Student: How does a binder cover a site where greasy aromatic side chains lie among arginines and exposed backbone groups that need polar partners? The target is bacterial DNA-3-methyladenine glycosylase II: MARCLLTRASIREAESHLANADAVMARLISDNGSCSLHLRRSDPFHALSCSIISQQLSAQAAATIKGRVALLAGDPLAPRAIMAVKDAKLREAGLSFAKIRYIKELAETVSRGALDFDALHGADDAAVLKTLTSVKGVGQWTAEMFMIFSLKRPDIVSLGDAGLQRAARQLYTARGLTPTLARRWSPYGSVASWHLWRHLDQPRSKNTATILPVKKGSKKA

The starting minibinder has 63 residues: MSSSSSRRERILRFFLRFFRAAERLAEEYADDYGDPDSDDGSSPVSQLYFIAVIMLEDLLRRL

The predicted pose of the binder on its target:
């Protein structure tokens, strides 16, 4: 049950649950409008490969390198296509040797059926997370983002995500995002997370002073 | 009419402003969190950029 994909119907159920369980979520849902996670479409191999490419880079550098890799290996990236590109060409596109190794090992694993993204939908979240983090180059945060945005799993809350921590401190308590808070949202933690991230990307309001930098230049009235 | 082109320009400007704001916030969060570079291949800055791209894509779909 917790392994169901997010759909329009499950989003409606999720937001009803969240609004009843959490007054902050009720306000966020009213302000943000309905979560759109169910509308996302991505090829799983492409999505995970692009996450590896983007690691430790600015968004601009990542976009540039992804564009160059797409010229070499197609868009979306496919396992056979990327394995056929010479390492030297991927280096020229801007990929580190480590990232080339990680992406080609992932491609090989997918091609031989040792990692089957469709089969992951039948496993519980703990098993999926363990499988994803066994992939070199994929840590816990990257696996959690993939589970939310590509696999559309309904109950993923990344305690290590800086955006969620900031939003939780702004909207709940100075302690930020905790396992107790995440359990309040279960089994729809992914939808709660989306609303926290949606809040974070909005233009700052007059009330953002509580989350503004407290270093130099800040004025408290 | 030209509203679709104008909307794309506004979304691009929002994307660029969001990234700059996220970069400043990530620097401030790094002070709060201590070590911004983690063993999982992400940092506060890279996390915020990843999410910014996702949220921008969602905004583009609403057009």
């Amino acid at each position: 049950m917790a392994r169901c994909l997010l759909t329009r119907a499950s989003i409606r159920e999720a937001e009803s649950h969240l609004a009843n369980a959490d007054a902050v979520m009720a306000r966020l849902i009213s302000d943000n409008g309905s979560c759109s996670l169910h509308l996302r479409r991505s090829d799983p191999f492409h999505a995970l490969s692009c996450s590896i490419i983007s690691q430790q880079l600015s968004a601009q550098a990542a976009a540039t390198i992804k564009g160059r890799v797409a010229l070499l290996a197609g868009d979306p990236l496919a396992p056979r296509a990327i394995m056929a590109v010479k390492d030297a060409k991927l280096r020229e596109a801007g990929l580190s040797f480590a990232k080339i190794r990680y992406i080609k090992e992932l491609a090989e694993t997918v091609s031989r059926g040792a990692l089957d993204f469709d089969a992951l939908h039948g496993a519980d979240d703990a098993a999926v997370l363990k499988t994803l983090t066994s992939v070199k180059g994929v840590g816990q945060w990257t696996a959690e983002m993939f589970m939310i945005f590509s696999l559309k799993r309904p109950d993923i809350v990344s305690l290590g995500d800086a955006g969620l921590q900031r939003a939780a401190r702004q909207l709940y308590t100075a302690r930020g995002l905790t396992p107790t808070l995440a359990r309040r949202w279960s089994p729809y933690g992914s939808v709660a997370s989306w609303h926290l991230w949606r809040h974070l990307d909005q233009p700052r309001s007059k009330n953002t002073a509580t989350i503004l930098p407290v270093k130099k230049g800040s004025k408290k009235a | 009419m030209s509203s679709s082109s104008s909307r794309r320009e506004r979304i691009l400007r929002f994307f660029l402003r969001f990234f700059r704001a996220a970069e400043r916030l990530a620097e401030e969060y790094a002070d709060d969190y201590g070590d911004p570079d983690s063993d999982d291949g992400s940092s506060p800055v890279s996390q915020l950029y990843f999410i910014a791209v996702i949220m921008l894509e969602d905004l583009l779909r609403r057009l």

Tutor: Its second helix lays nonpolar side chains against target W141, F149, W194 and W197, and offers two carboxylates to target R40. Every structure and outcome here is predicted, with no measurements involved.

Student: The first trial is F19L+S46A+E57D. Binder F19 and S46 graze target A59 and Q56, and E57 forms a salt bridge with target R40. Worth it?

Tutor: Probably not; binding is predicted to fall sharply, with no reliable pose. The shorter aspartate may miss the arginine, but the mutations cannot be separated.

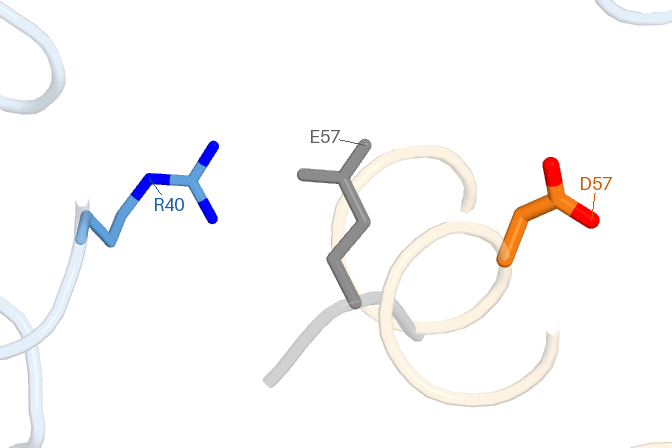
E57D is overlaid on the earlier pose beside target R40, with the old side chain gray, the new orange and the target blue. Dashes in these pictures mark polar contacts in a single prediction; the text counts only contacts that most of the models share.

Student: Binder Y29 skims target R169, F50 rests on target W141, M145 and F149, and M55 on target W194, W197 and R198. Does Y29W+F50Y+M55L disrupt association?

Tutor: Yes, severe disruption is predicted, and no convincing complex emerges. An added hydroxyl or a branched leucine might fit these nonpolar patches badly.

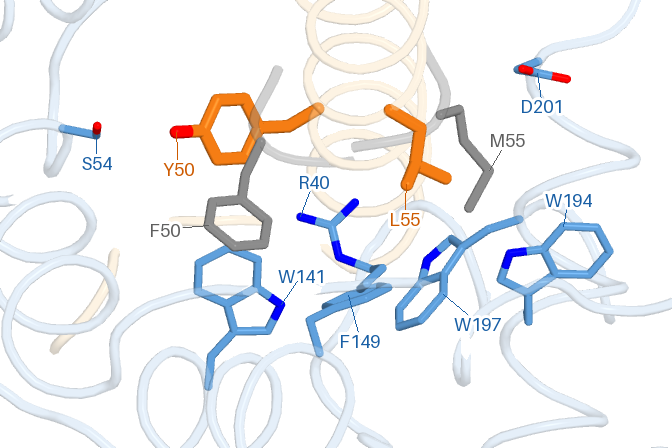
F50Y and M55L are overlaid on the earlier pose near target W141, F149, W194 and W197.

Student: Binder F14 touches target D201, loop residue D40 hydrogen-bonds to target W141's backbone, and I51 meets target F149 and W197. How does F14W+D40S+I51V compare with the baseline?

Tutor: It probably outperforms it, and becomes the new baseline. The pose shifts: W14 hydrogen-bonds to the backbone of target W197 and R198, V51 keeps target W197, and S40 only brushes target Q55. Binder R24 gains a salt bridge with target D201. Tryptophan's ring NH may help, though this trial cannot apportion credit.

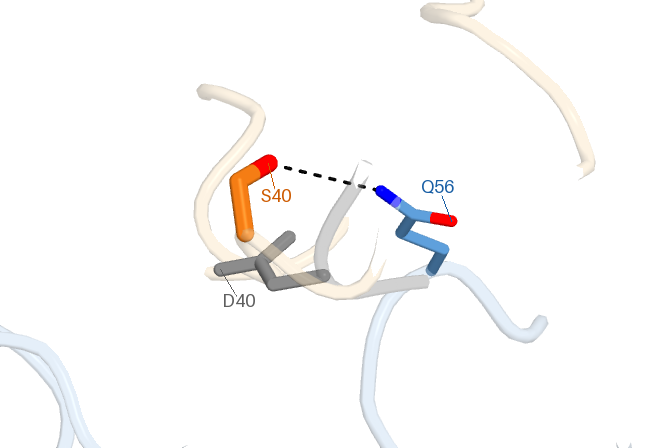
D40S appears near target Q56, with the old binder laid onto the new pose.

Student: Binder loop residue D39 hydrogen-bonds to target Y102. Might D39P bind more poorly?

Tutor: Yes, far poorer binding is expected, without a dependable pose. Proline removes the carboxylate and backbone NH, and may distort the loop.

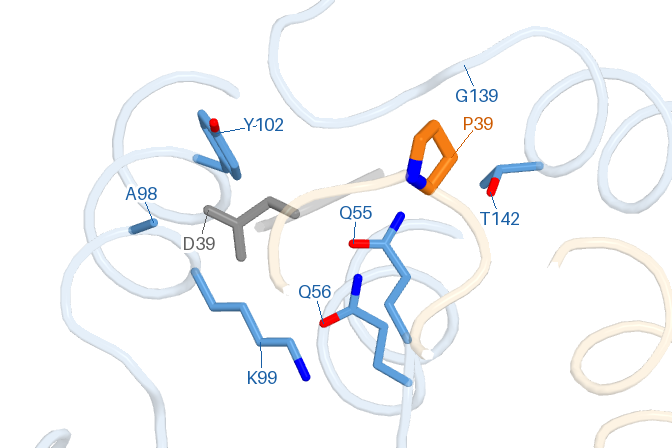
D39P is overlaid on the earlier pose near target Y102 and G139.

Student: E28, in the binder's first helix, forms a salt bridge with target R166. Is E28D worth it?

Tutor: Not for binding; no change is expected, so E28 stays. Aspartate hardly reaches that arginine, and binder E57 loses its bridge to target R40, suggesting neither pairing is decisive here.

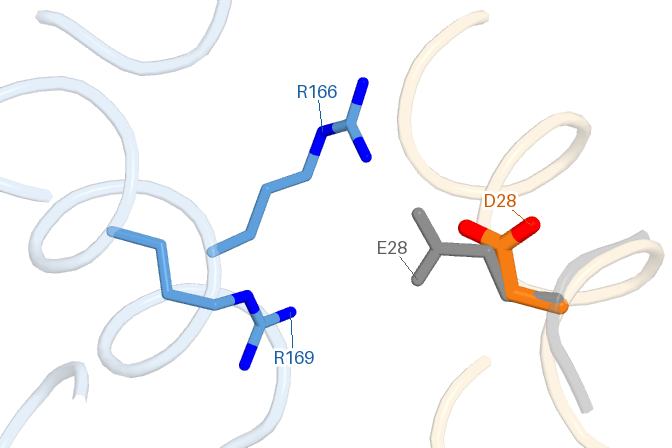
E28D is shown with target R166 and R169.

Student: I54, in the binder's second helix, lies against target R40 and F149. Does I54M disrupt association?

Tutor: No, association is predicted to improve, and M54 joins the baseline. It keeps both contacts and adds a backbone hydrogen bond to target R40, while binder R62 bonds to target C35's backbone. Unbranched, flexible methionine may let the helix settle better.

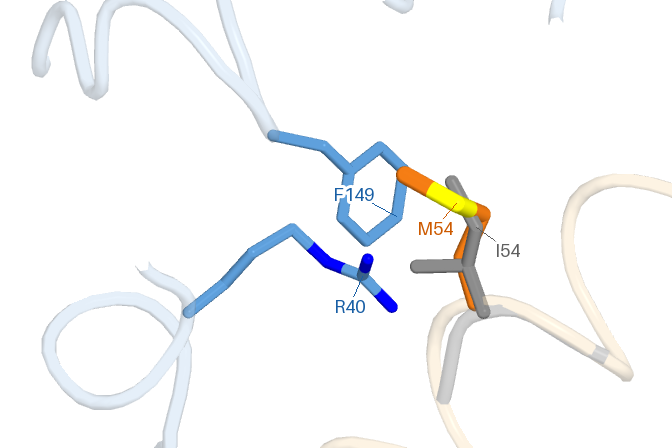
I54M is shown with target R40 and F149.

Student: Binder W14 bonds to the backbone of target W197 and R198. How does reverting it, W14F, compare?

Tutor: It probably underperforms the baseline by far, giving no trustworthy pose. Phenylalanine's ring lacks an NH donor and is smaller, so this design appears to depend on tryptophan's bonding, its bulk, or both.

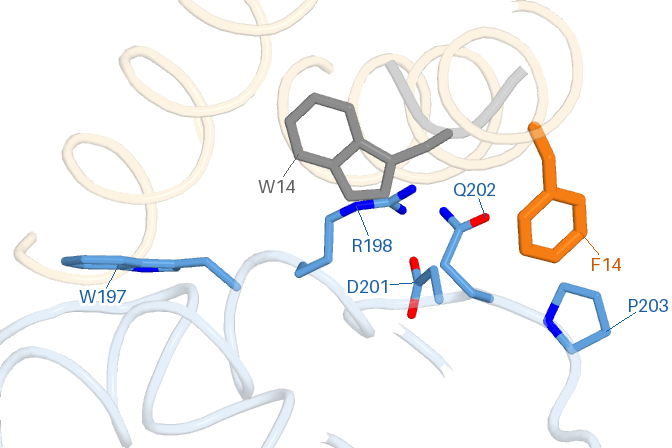
W14F is overlaid on the earlier pose near target W197 and R198.

Student: Binder S40 and G41 lightly touch target Q55, and D58 pairs with target R40. Might S40T+G41Q+D58Y bind more poorly?

Tutor: Yes, much poorer binding is expected, and placement becomes uncertain. Losing the salt bridge or glycine's flexibility could each be responsible.

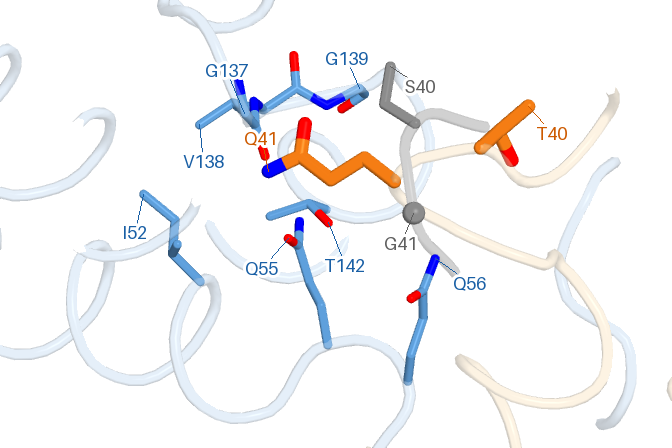
S40T and G41Q are overlaid on the earlier pose near target Q55, Q56 and G139.

Student: R17, in the binder's first helix, leans on target Q202 and P203. Is R17P worthwhile?

Tutor: Probably not; binding is predicted to fall. Proline makes no lasting contact, and binder W14 loses its bond to target R198, perhaps because proline disturbs the helix.

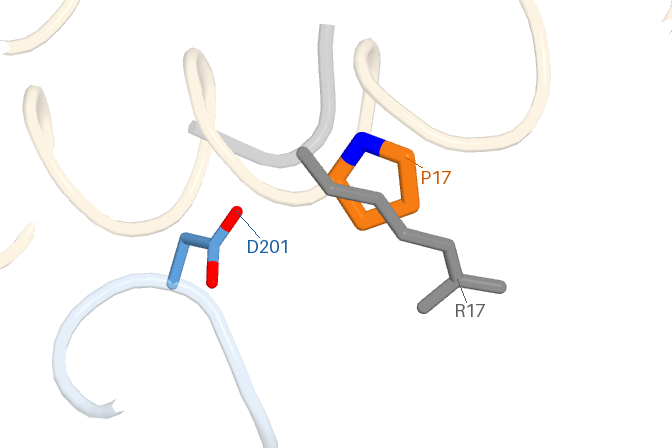
R17P appears near target D201, with the old binder laid onto the new pose.

Student: Binder E28 now grazes target R166, Q47 bonds to the backbone of target G160 and A162, and F50 sits against target W141 and M145. Does E28R+Q47A+F50L disrupt association?

Tutor: Yes, heavy disruption is predicted, leaving no credible pose. Alanine cannot make glutamine's side-chain bonds, leucine offers less surface, and arginine may repel target R166. Any of these could matter.

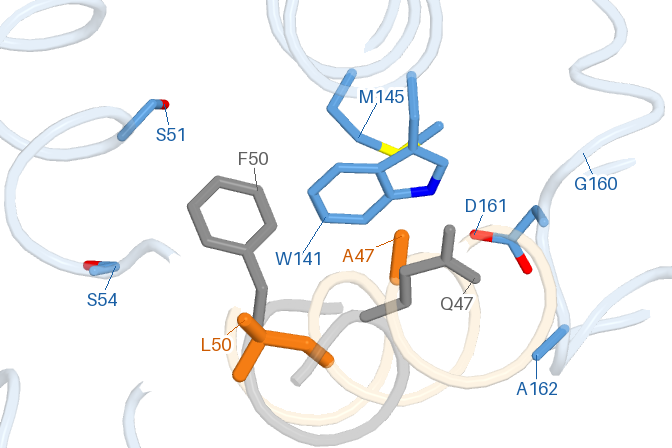
Q47A and F50L are overlaid on the earlier pose near target W141, M145, G160 and A162.

Student: F18, in the binder's first helix, contacts target W197 and L200. How does F18M compare?

Tutor: It probably outperforms the baseline, and is carried forward. M18 keeps only target L200, but binder R17 gains a hydrogen bond to that residue's backbone and contact with target D201, despite nearing positive target R198. A slimmer side chain may let its neighbour fit better.

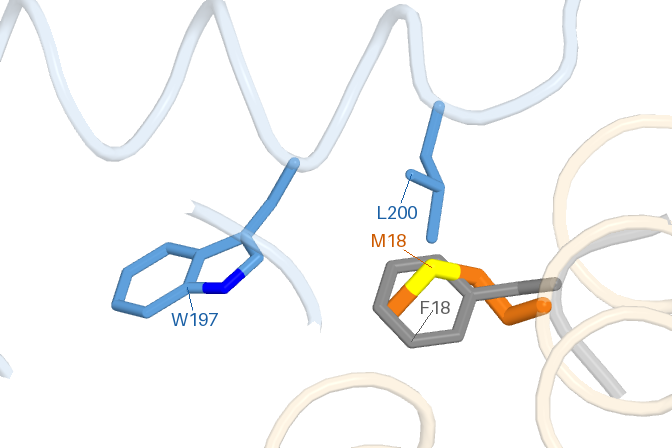
F18M is shown with target W197 and L200.

Student: Binder M18 touches target L200, A21 just reaches it, and R24 pairs with target D201. Might M18Y+A21P+R24E bind more poorly?

Tutor: Yes, far poorer binding is expected. The pose shifts, Y18 moves to target P203, E24 finds no steady partner, and binder W14 loses both backbone bonds. A helix proline and a charge reversal are both plausible causes.

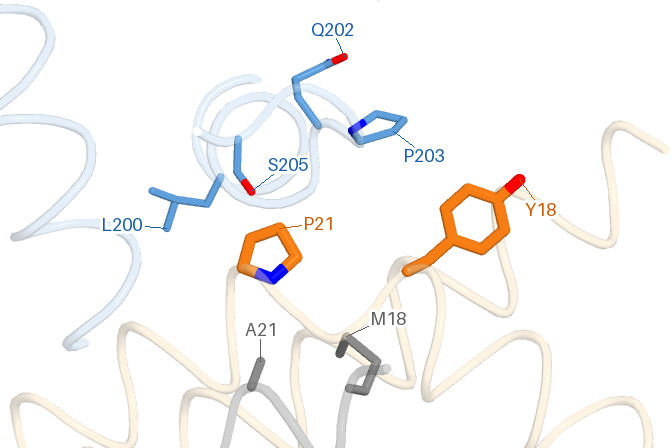
M18Y and A21P appear near target L200, Q202 and P203, with the old binder laid onto the new pose.

Student: Binder R10 and V53 skim target R198 and A59, while R17 bonds to target L200. Is R10K+R17K+V53T worth it?

Tutor: Probably not; weaker binding is predicted. K10 has no stable contact and T53 still skims target A59. K17 keeps target D201 but loses the backbone bond, so charge alone may not replace arginine, though that mutation is not isolated.

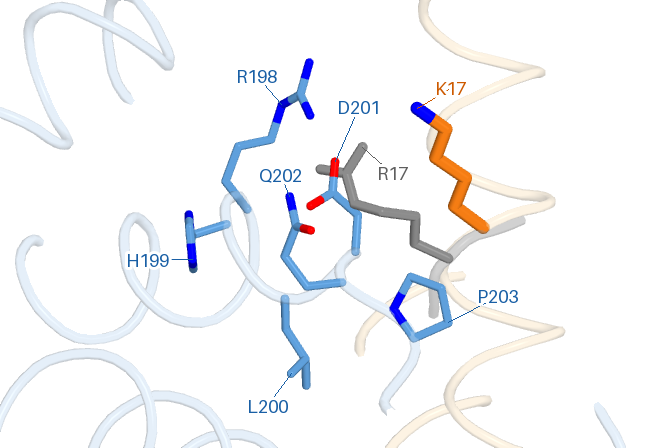
R17K is shown with target R198, L200, D201 and Q202.

Student: Binder S40 now touches target Q55 and hydrogen-bonds to target T142 through side chain and backbone. Does S40D disrupt association?

Tutor: No, association is predicted to be unaffected, and S40 stays. Aspartate keeps the backbone bond and rests on target G139 and W141, apparently an even trade.

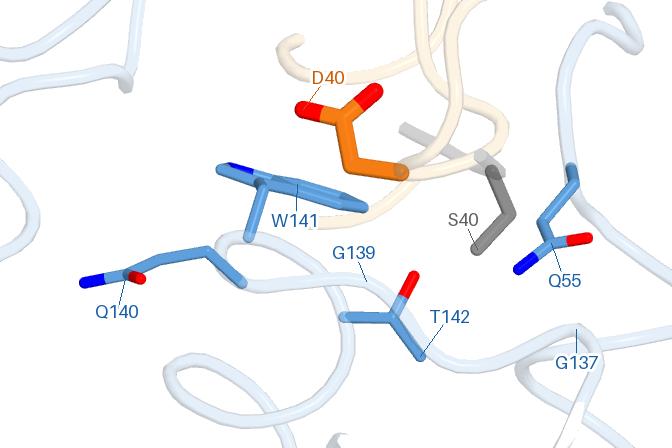
S40D is shown with target Q55, G139, W141 and T142.

Student: Binder D39 now lies against target G139. How does D39P compare with this baseline?

Tutor: It probably underperforms by a wide margin, again without a reliable pose. Since D39's partner differs between the two trials, loop shape seems a likelier explanation than one lost contact.

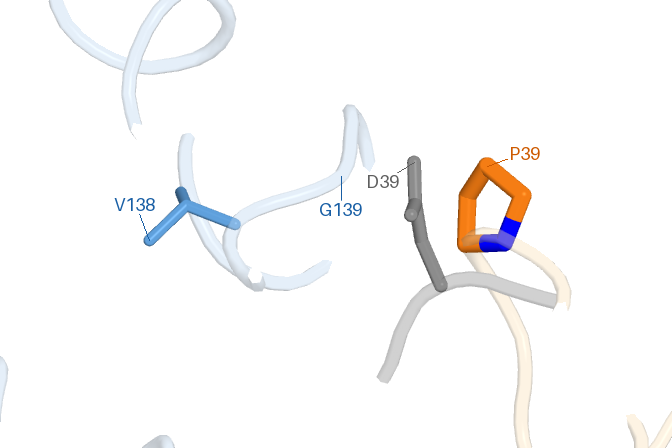
D39P is overlaid on the earlier pose near target V138 and G139.

Student: Which design is best overall?

Tutor: The one carrying F14W+F18M+D40S+I51V+I54M, predicted to bind far better than the start, with a confidently modelled interface: MSSSSSRRERILRWFLRMFRAAERLAEEYADDYGDPDSDSGSSPVSQLYFVAVMMLEDLLRRL

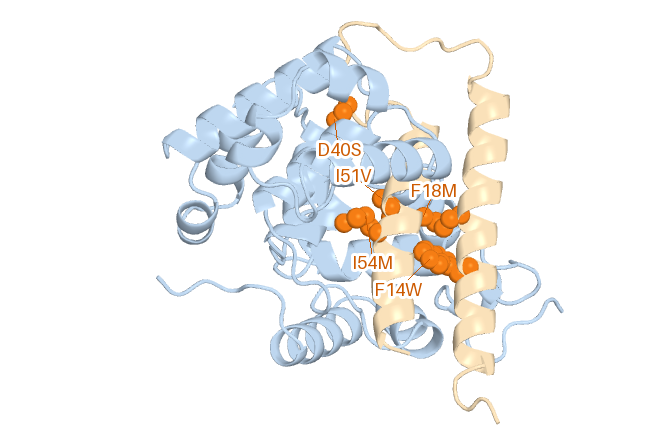
The final complex shows the target pale blue, the binder pale orange and the mutated side chains as orange spheres.

Student: What does this target want from a binder?

Tutor: On the binder's first helix, the predictions favor tryptophan at 14 and arginine at 17 to bond with target backbone, and methionine at 18 against target L200. On the second, they favor flexible methionine at 54 against target R40 and F149.

The best model also keeps binder Q47 for backbone bonds, nonpolar F50, V51 and M55 against the target's tryptophans, and acidic E57 and D58 beside target R40, although those positions change only in combinations. Binder position 40 accepts serine or aspartate, and 28 either acid. The predictions argue against proline at 17 or 39, and against returning to phenylalanine at 14.